# A nanobody against the protein component of ribonuclease P

A phenylalanine on a helix stands out at this site on the protein component of bacterial ribonuclease P. Two aspartates share its helix, with hydrophobic strands and basic residues nearby.

Target sequence: MAKRYGLSRRERLRSDADFDRIFQNRCSAADEWLVVLVAANQLSWSRVGLAVARKWGKGHVRNRVRRLLREAFRLCKPEIPTGFDFVLLPRKIEGLTLQQLLQSLPKLARQAVRRWENHAQQSGESSAWPSRKPPRRCE

Starting nanobody: QVQLQESGGGLVQPGGSLRLSCAASGSTSSYGEMGWYRQAPGKQREPVAISPVFSPPDYAEPVKGRFTISRDNAQNKVYLQMNSLKPEDTAVYYCWLDNLFRGRESWGQGTQVTVSS

Predicted structure:
Amino acid sequence: MAKRYGLSRRERLRSDADFDRIFQNRCSAADEWLVVLVAANQLSWSRVGLAVARKWGKGHVRNRVRRLLREAFRLCKPEIPTGFDFVLLPRKIEGLTLQQLLQSLPKLARQAVRRWENHAQQSGESSAWPSRKPPRRCE
Amino acid sequence: QVQLQESGGGLVQPGGSLRLSCAASGSTSSYGEMGWYRQAPGKQREPVAISPVFSPPDYAEPVKGRFTISRDNAQNKVYLQMNSLKPEDTAVYYCWLDNLFRGRESWGQGTQVTVSS
């Protein structure tokens, strides 16, 4: 249980290049609270990154939001598709609760992955060589 | 780190128009939040227009309806179309970018906009 719900260092996005790859891909899903961006990785597990804009406040406020998002991802892990990198971007933090994120996150993650899979199928070859030929943009 | 370079400032008569341009280069893409701030003589730097990644632009009240922010993600550029310019719009205009991954911000060097007869 604790290991299944844990969020280790290898499950976190670590580089600017990872974030840029996911943002340029533009495969996403959103509701009023959260945007979830996605791109396939070459791993047997999924990773998560957080994108909390400076407009949401000072560092301690943004860090609190980051902890909330990480907690939600950790708890939703059994329902999150594997083999993907995710970026979580809040659209609204006033009134944001863990309960709301637990409802939003798994739904949005599955929707974003479905959009990625449909887009990759149209591209034909991205699943065979994802590291050598980046997938076409989702839009 | 992202480098920002503004252009398009200058001297214009009241009621005139200017278009500011900002080119972003470096490691962080145009998918960060970008925008424009300004600083008039003797005043603090203030936001003018912010283009979030997944939301409509946000404008300061004095410029609503007169200024329009837009983005060209393919060229990593952001623009500020300034119409119906007034003397109170006279300021140094700064391009701004929020690097969402690391929580860092980048600023351009600024471009002077002067509105006078």
């Amino acid at each position: 249980m604790a290991k299944r719900y844990g969020l280790s260092r290898r499950e976190r996005l670590r580089s600017d290049a990872d974030f840029d790859r996911i943002f340029q891909n533009r495969c996403s899903a959103a509701d009023e609270w959260l945007v979830v961006l996605v791109a396939a990785n070459q791993l047997s597990w999924s990773r998560v990154g957080l994108a909390v804009a400076r407009k949401w406040g000072k560092g301690h406020v943004r860090n609190r939001v980051r902890r909330l998002l990480r907690e939600a991802f950790r708890l939703c892990k059994p329902e999150i598709p594997t083999g993907f990198d995710f970026v979580l971007l809040p659209r609204k933090i006033e009134g944001l609760t863990l309960q709301q994120l637990l409802q939003s996150l798994p739904k949005l993650a599955r929707q974003a992955v479905r959009r990625w899979e449909n887009h990759a199928q149209q591209s034909g070859e991205s699943s065979a060589w994802p590291s050598r030929k980046p997938p076409r943009r989702c839009e | 780190q992202v480098q920002l370079q503004e252009s398009g400032g200058g001297l214009v008569q009241p009621g005139g128009s200017l278009r500011l341009s900002c080119a972003a280069s470096g490691s962080t893409s145009s998918y960060g939040e970008m925008g424009w701030y300004r600083q008039a003589p003797g005043k603090q730097r203030e936001p003018v227009a912010i283009s979030p990644v997944f939301s409509p632009p946000d404008y300061a009240e004095p410029v609503k309806g007169r200024f329009t922010i837009s983005r060209d993600n393919a060229q990593n550029k952001v623009y500020l179309q300034m119409n119906s310019l007034k003397p109170e719009d006279t300021a140094v205009y700064y391009c701004w970018l929020d690097n969402l991954f690391r929580g860092r911000e980048s600023w351009g060097q600024g471009t002077q906009v002067t509105v006078s007869s």

All structures and binding effects described here are computed; none is measured. Numbering is sequential along each chain and follows no antibody scheme.

## The helix face and its basic surroundings

Q: Binder Thr28 grazes target Asp20, Ser29 has no steady partner, and the Gly103 backbone hydrogen-bonds to target Arg54. What do T28G, S29T and G103S do?

A: The candidate ranks better and becomes the current lead. The Gly28 backbone bonds to target Asp20, Ser103 adds a bond to target Arg66, and binder Tyr31 gains one to target Asp16. These hydrogen bonds probably help, though no substitution is tested alone.

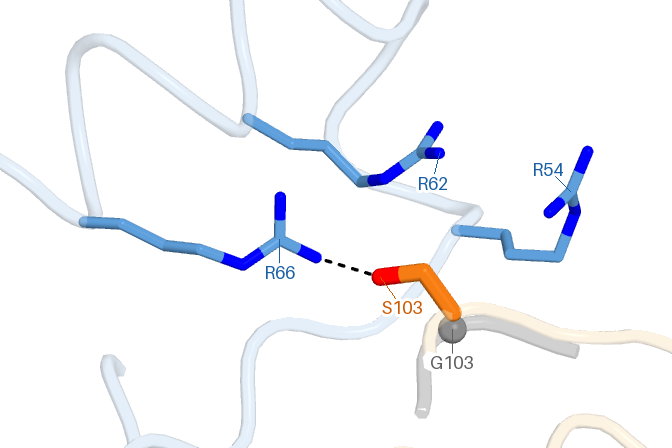
G103S near target Arg54, Arg62 and Arg66, with the old side chain gray, the new one orange and target residues blue. These views use one predicted model apiece and draw its polar contacts as dashes; the text follows the consensus of the predictions, so the two can differ.

Q: Binder Ser30 hydrogen-bonds to target Asp20 and touches Gln24, while Glu33 grazes target Ala53 and Lys55, and Asn99 grazes target Asp16. What about S30A, E33R and N99D?

A: A large loss is predicted, with no reliable model of the complex. Like charges near target Lys55 and Asp16 may contribute.

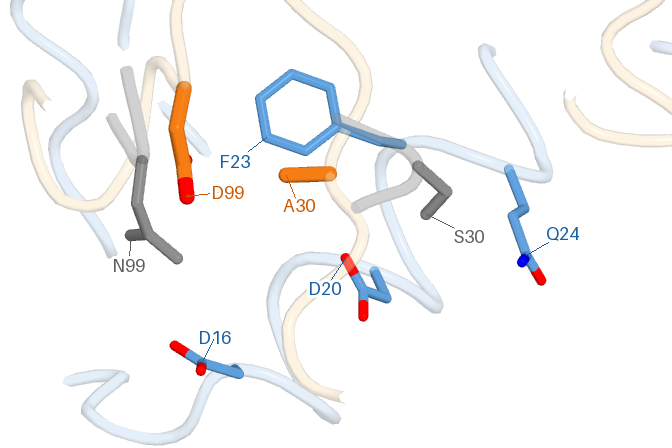
S30A and N99D with target Asp16, Asp20, Phe23 and Gln24.

Q: Binder Phe101 rests against target Arg14, Ser15, Asp16 and Phe19. How does F101W fare?

A: It ranks about level and is not kept. The larger ring touches the same residues, and hydrogen bonds gained elsewhere may be offset by binder Arg102 losing its salt bridge to target Asp16.

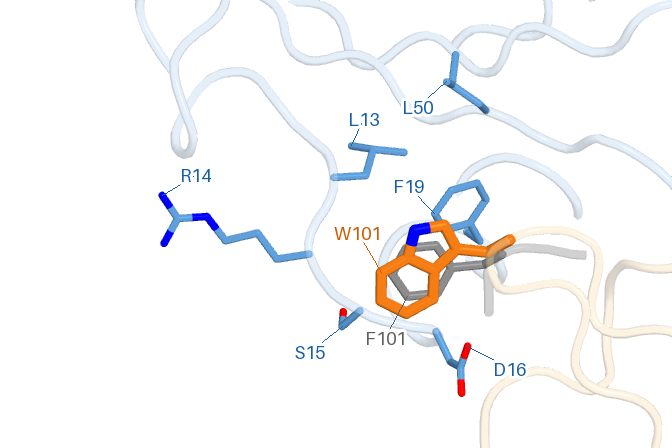
F101W with target Arg14, Ser15, Asp16 and Phe19.

Q: What happens when S30L replaces the binder serine that meets target Asp20 and Gln24?

A: Predicted binding hardly changes, so serine stays. Leu30 touches both residues and bonds to Asp20 through its backbone, suggesting that the hydroxyl is dispensable.

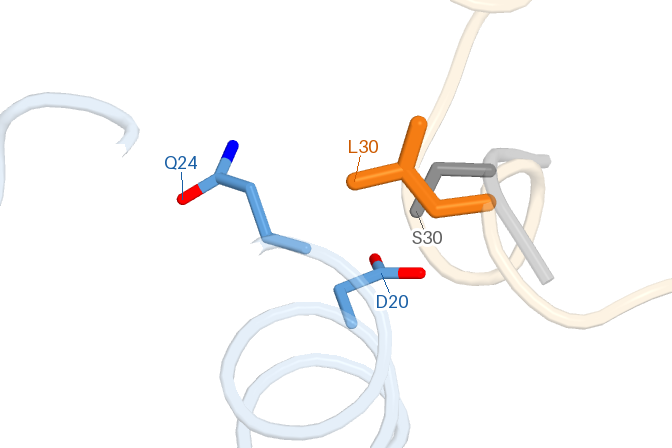
S30L beside target Asp20 and Gln24.

Q: Binder Gly28 and Ser30 hydrogen-bond to target Asp20, and Ser103 to target Arg54 and Arg66. What follows from G28E, S30T and S103E?

A: The modelled interface deteriorates sharply. Glu103 forms a salt bridge with target Arg66, but Thr30 loses contact and Glu28 lies close to target Asp16. Repulsion between those acids is a plausible cause.

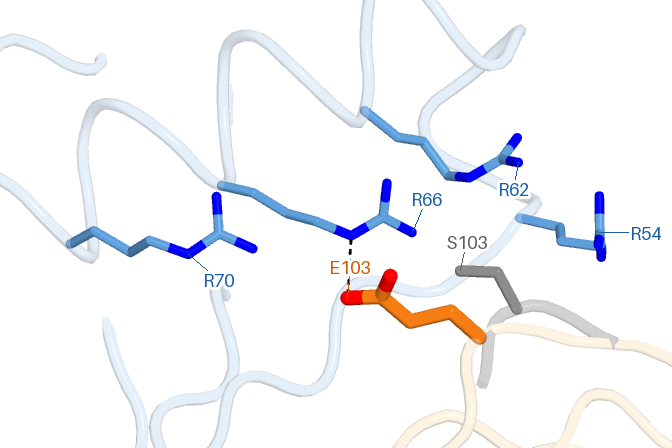
S103E among target Arg54, Arg62, Arg66 and Arg70.

## CDR3 between the target's loop and strands

Q: Binder Ser30 meets target Asp20, Leu100 lies against target Ala51 and Ala53, and Phe101 covers the loop at target Arg14. What do S30R, L100V and F101G do?

A: This candidate is inferior by the score. Arg30 and Val100 keep the same partners, but Gly101 only skims target Phe19, Leu50 and Ala51. Losing the ring's packing probably outweighs the salt bridges gained elsewhere.

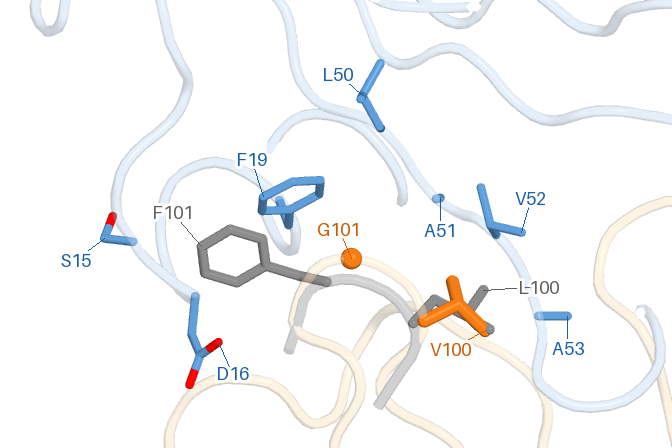
L100V and F101G with target Asp16, Phe19, Ala51 and Ala53.

Q: What if F101R alone replaces that ring beside target Arg14, Ser15, Asp16 and Phe19?

A: It is predicted to strengthen binding and joins the current lead. Arg101 preserves most of the packing, hydrogen-bonds to the backbone of target Arg14 and forms a salt bridge with Asp16. Its long stem apparently stands in for the ring while its tip complements the acid.

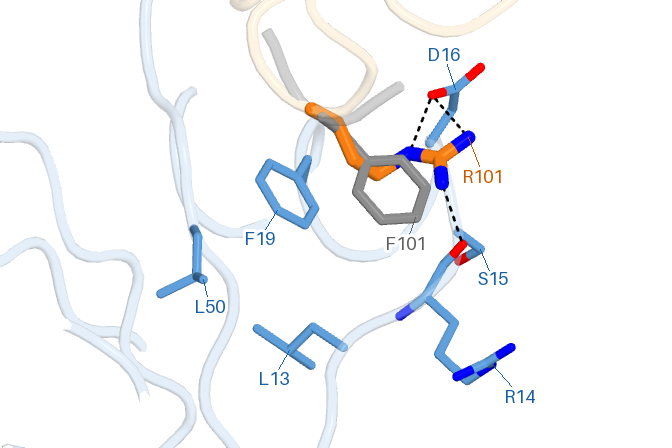
F101R with target Arg14, Ser15, Asp16 and Phe19.

Q: Binder Val53 touches target Phe23, Asp98 bonds to the backbone of target Arg54, and Asn99 grazes target Asp16. How do V53L, D98E and N99R fare?

A: The ranking is essentially unchanged, and none is kept. Leu53 and Glu98 preserve the old contacts, and Arg99 forms a salt bridge with target Asp16. Binder Ser27 loses its bond to that acid, perhaps cancelling the benefit.

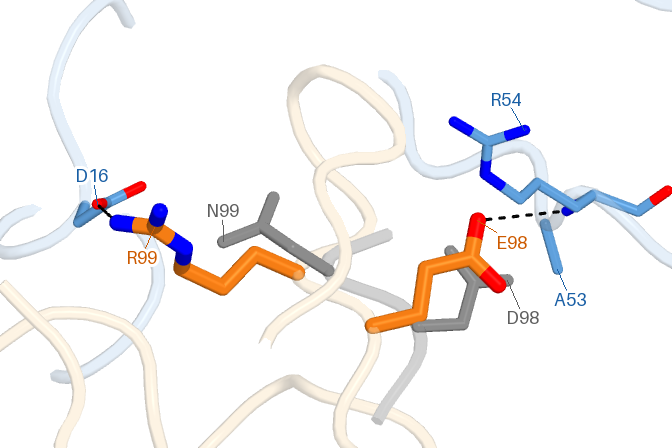
D98E and N99R with target Asp16, Ala53 and Arg54.

## The hydrophobic patch and its rim

Q: Binder Phe54 covers target Val35, Leu37 and Leu89, while binder Asp98 and Leu100 hold the target stretch from Ala51 to Arg54. What comes of F54L, D98S and L100T?

A: The candidate ranks far worse and cannot be placed with confidence. Shrinking these side chains together may remove too much packing.

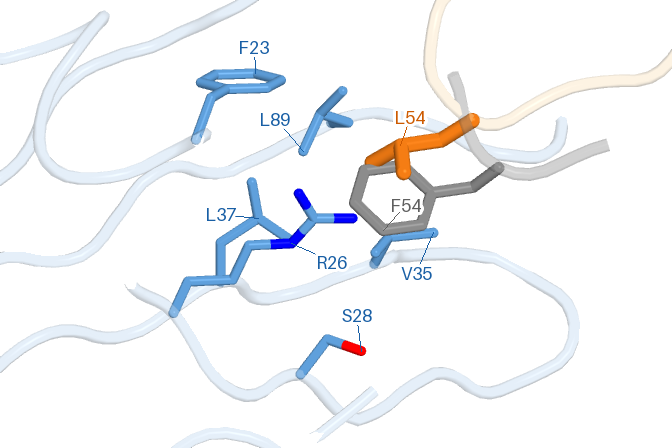
F54L with target Phe23, Val35, Leu37 and Leu89.

Q: Binder Tyr31 lies along the target helix from Asp16 to Phe23, Asp98 bonds to target Arg54, and Arg101 pairs with target Asp16. What about Y31L, D98L and R101Y?

A: The predicted loss is large, and no dependable pose emerges. Lost hydrogen bonds and the missing charge pair are likely factors, but their effects cannot be separated.

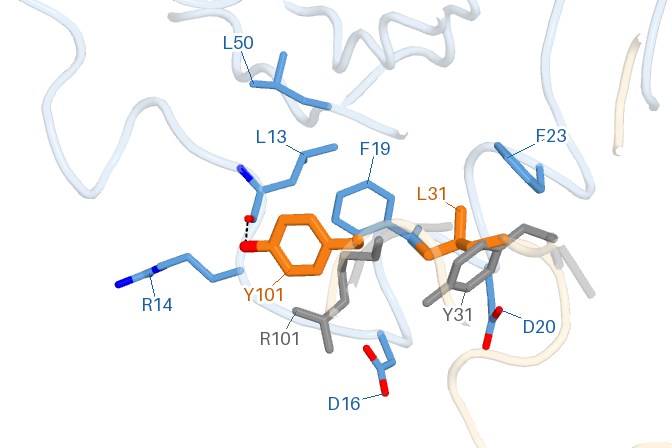
R101Y and Y31L with target Arg14, Asp16, Phe19, Asp20 and Phe23.

Q: Binder Gly28 skims target Asp16 and Asp20, Phe54 covers the strands, and Asp98 meets target Arg54. What do G28L, F54L and D98E do?

A: They are predicted to weaken binding. Leu28 touches target Asp16 and Glu98 keeps the backbone bond, but Leu54 reaches only target Leu89. Reduced coverage of the strands may explain the decline.

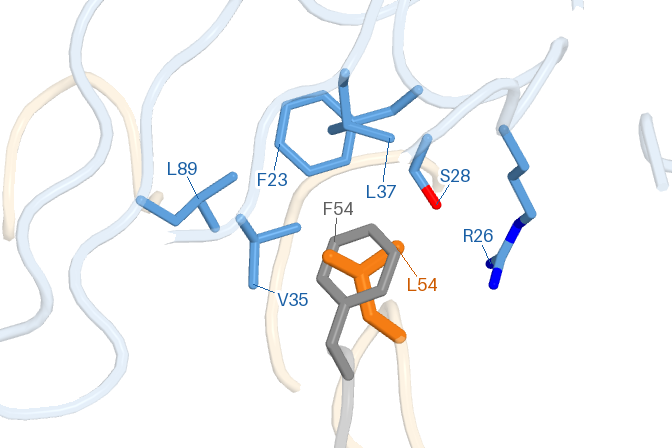
F54L opposite target Val35, Leu37 and Leu89.

Q: Binder Gly32 has no steady target contact. How does G32L fare?

A: It ranks worse. Leu32 finds no partner either, while binder Ser27 loses target Asp16 and binder Glu33 loses a salt bridge to target Lys55. In this setting, the added bulk may shift CDR1 without compensation.

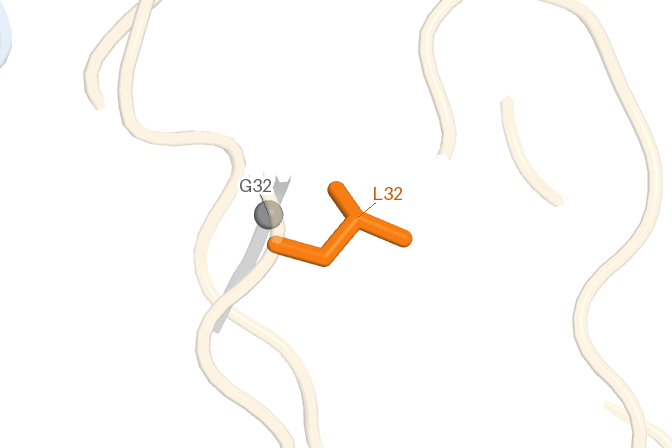
G32L, with no target residue near enough to draw.

Q: Binder Val53 touches target Phe23, Asn99 grazes target Asp16, and Leu100 rests on target Ala51 and Ala53. What follows from V53I, N99G and L100E?

A: The candidate is far inferior by the score, and its placement is uncertain. A charge on the hydrophobic surface could be costly, as could a more flexible CDR3.

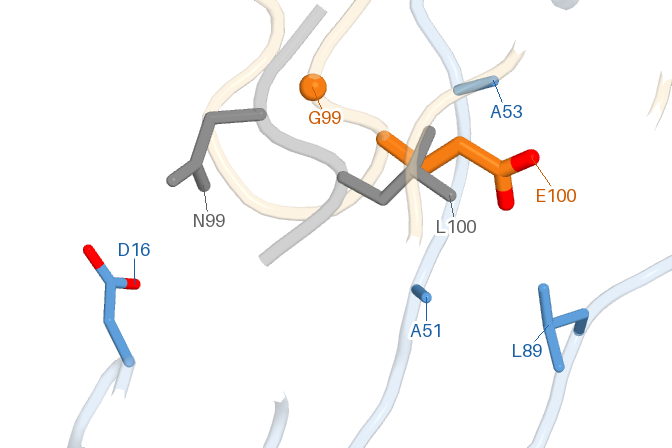
L100E and N99G with target Asp16, Ala51, Ala53 and Leu89.

Q: Binder Gly32 lacks a partner, and Asp98 bonds to the backbone of target Arg54. What do G32L and D98E do together?

A: The modelled interface improves, and both enter the current lead. Leu32 now reaches target Ala53, Glu98 keeps the bond, and the backbones of binder Thr29 and Ser30 bond to target Asp20. Since G32L alone ranks worse, Glu98 may help the leucine settle against the target.

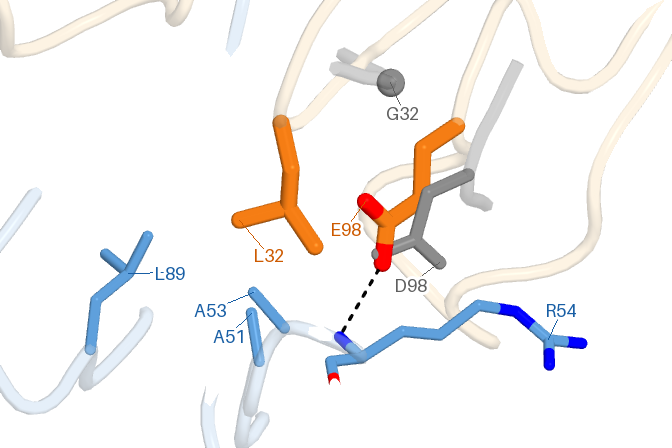
D98E and G32L with target Ala51, Ala53, Arg54 and Leu89.

Q: Binder Ser30 meets target Asp20 and Phe23, Glu33 grazes target Lys55, and Val53 touches target Phe23. What about S30G, E33G and V53L?

A: A gain is predicted, and all are carried forward. Gly30 keeps the backbone bond to target Asp20, Leu53 stays on target Phe23, and Gly33 has no steady partner. Binder Leu32 gains target Ala51, and binder Ser55 bonds to target Lys55, so the glycines may allow a closer fit.

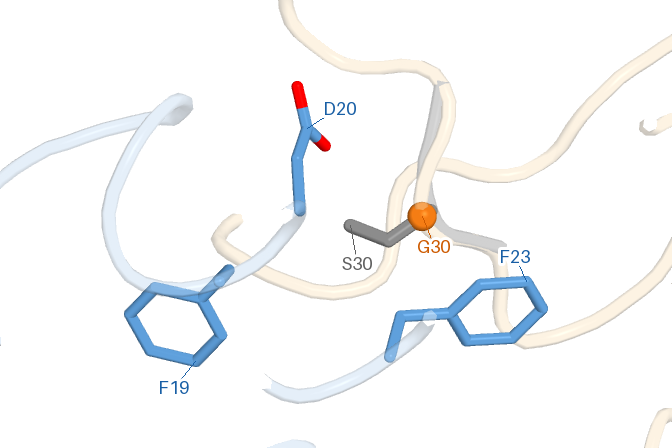
S30G beside target Phe19, Asp20 and Phe23.

## The whole interface

This last candidate is the best overall and ranks far better than the starting nanobody.

Final sequence: QVQLQESGGGLVQPGGSLRLSCAASGSGTGYLGMGWYRQAPGKQREPVAISPLFSPPDYAEPVKGRFTISRDNAQNKVYLQMNSLKPEDTAVYYCWLENLRRSRESWGQGTQVTVSS

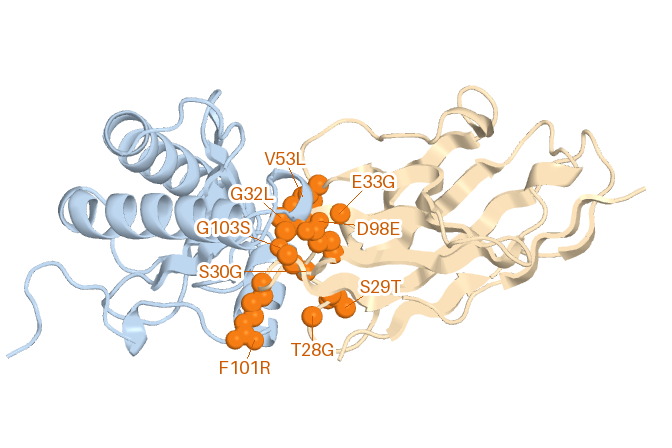
The final complex, with the target pale blue, the binder pale orange and side chains that differ from the start as orange spheres.

The predictions favor a hydrophobic center. Binder Tyr31, Leu53 and Leu100 gather around target Phe23, binder Phe54 spans target Val35, Leu37 and Leu89, and binder Leu32, when accompanied by Glu98, reaches target Ala51 and Ala53.

At the rim, they favor backbone hydrogen bonds from binder positions 28 to 30 to target Asp20, an arginine at 101 facing target Asp16, and polar side chains at 98 and 103 bonding to the target backbone at Arg54 and Val52.

The changes to avoid, each inferred from combined substitutions, are acids near target Asp16, polar or charged residues at binder position 100, loss of the rings at 31 and 54, and removal of the side chain at 101.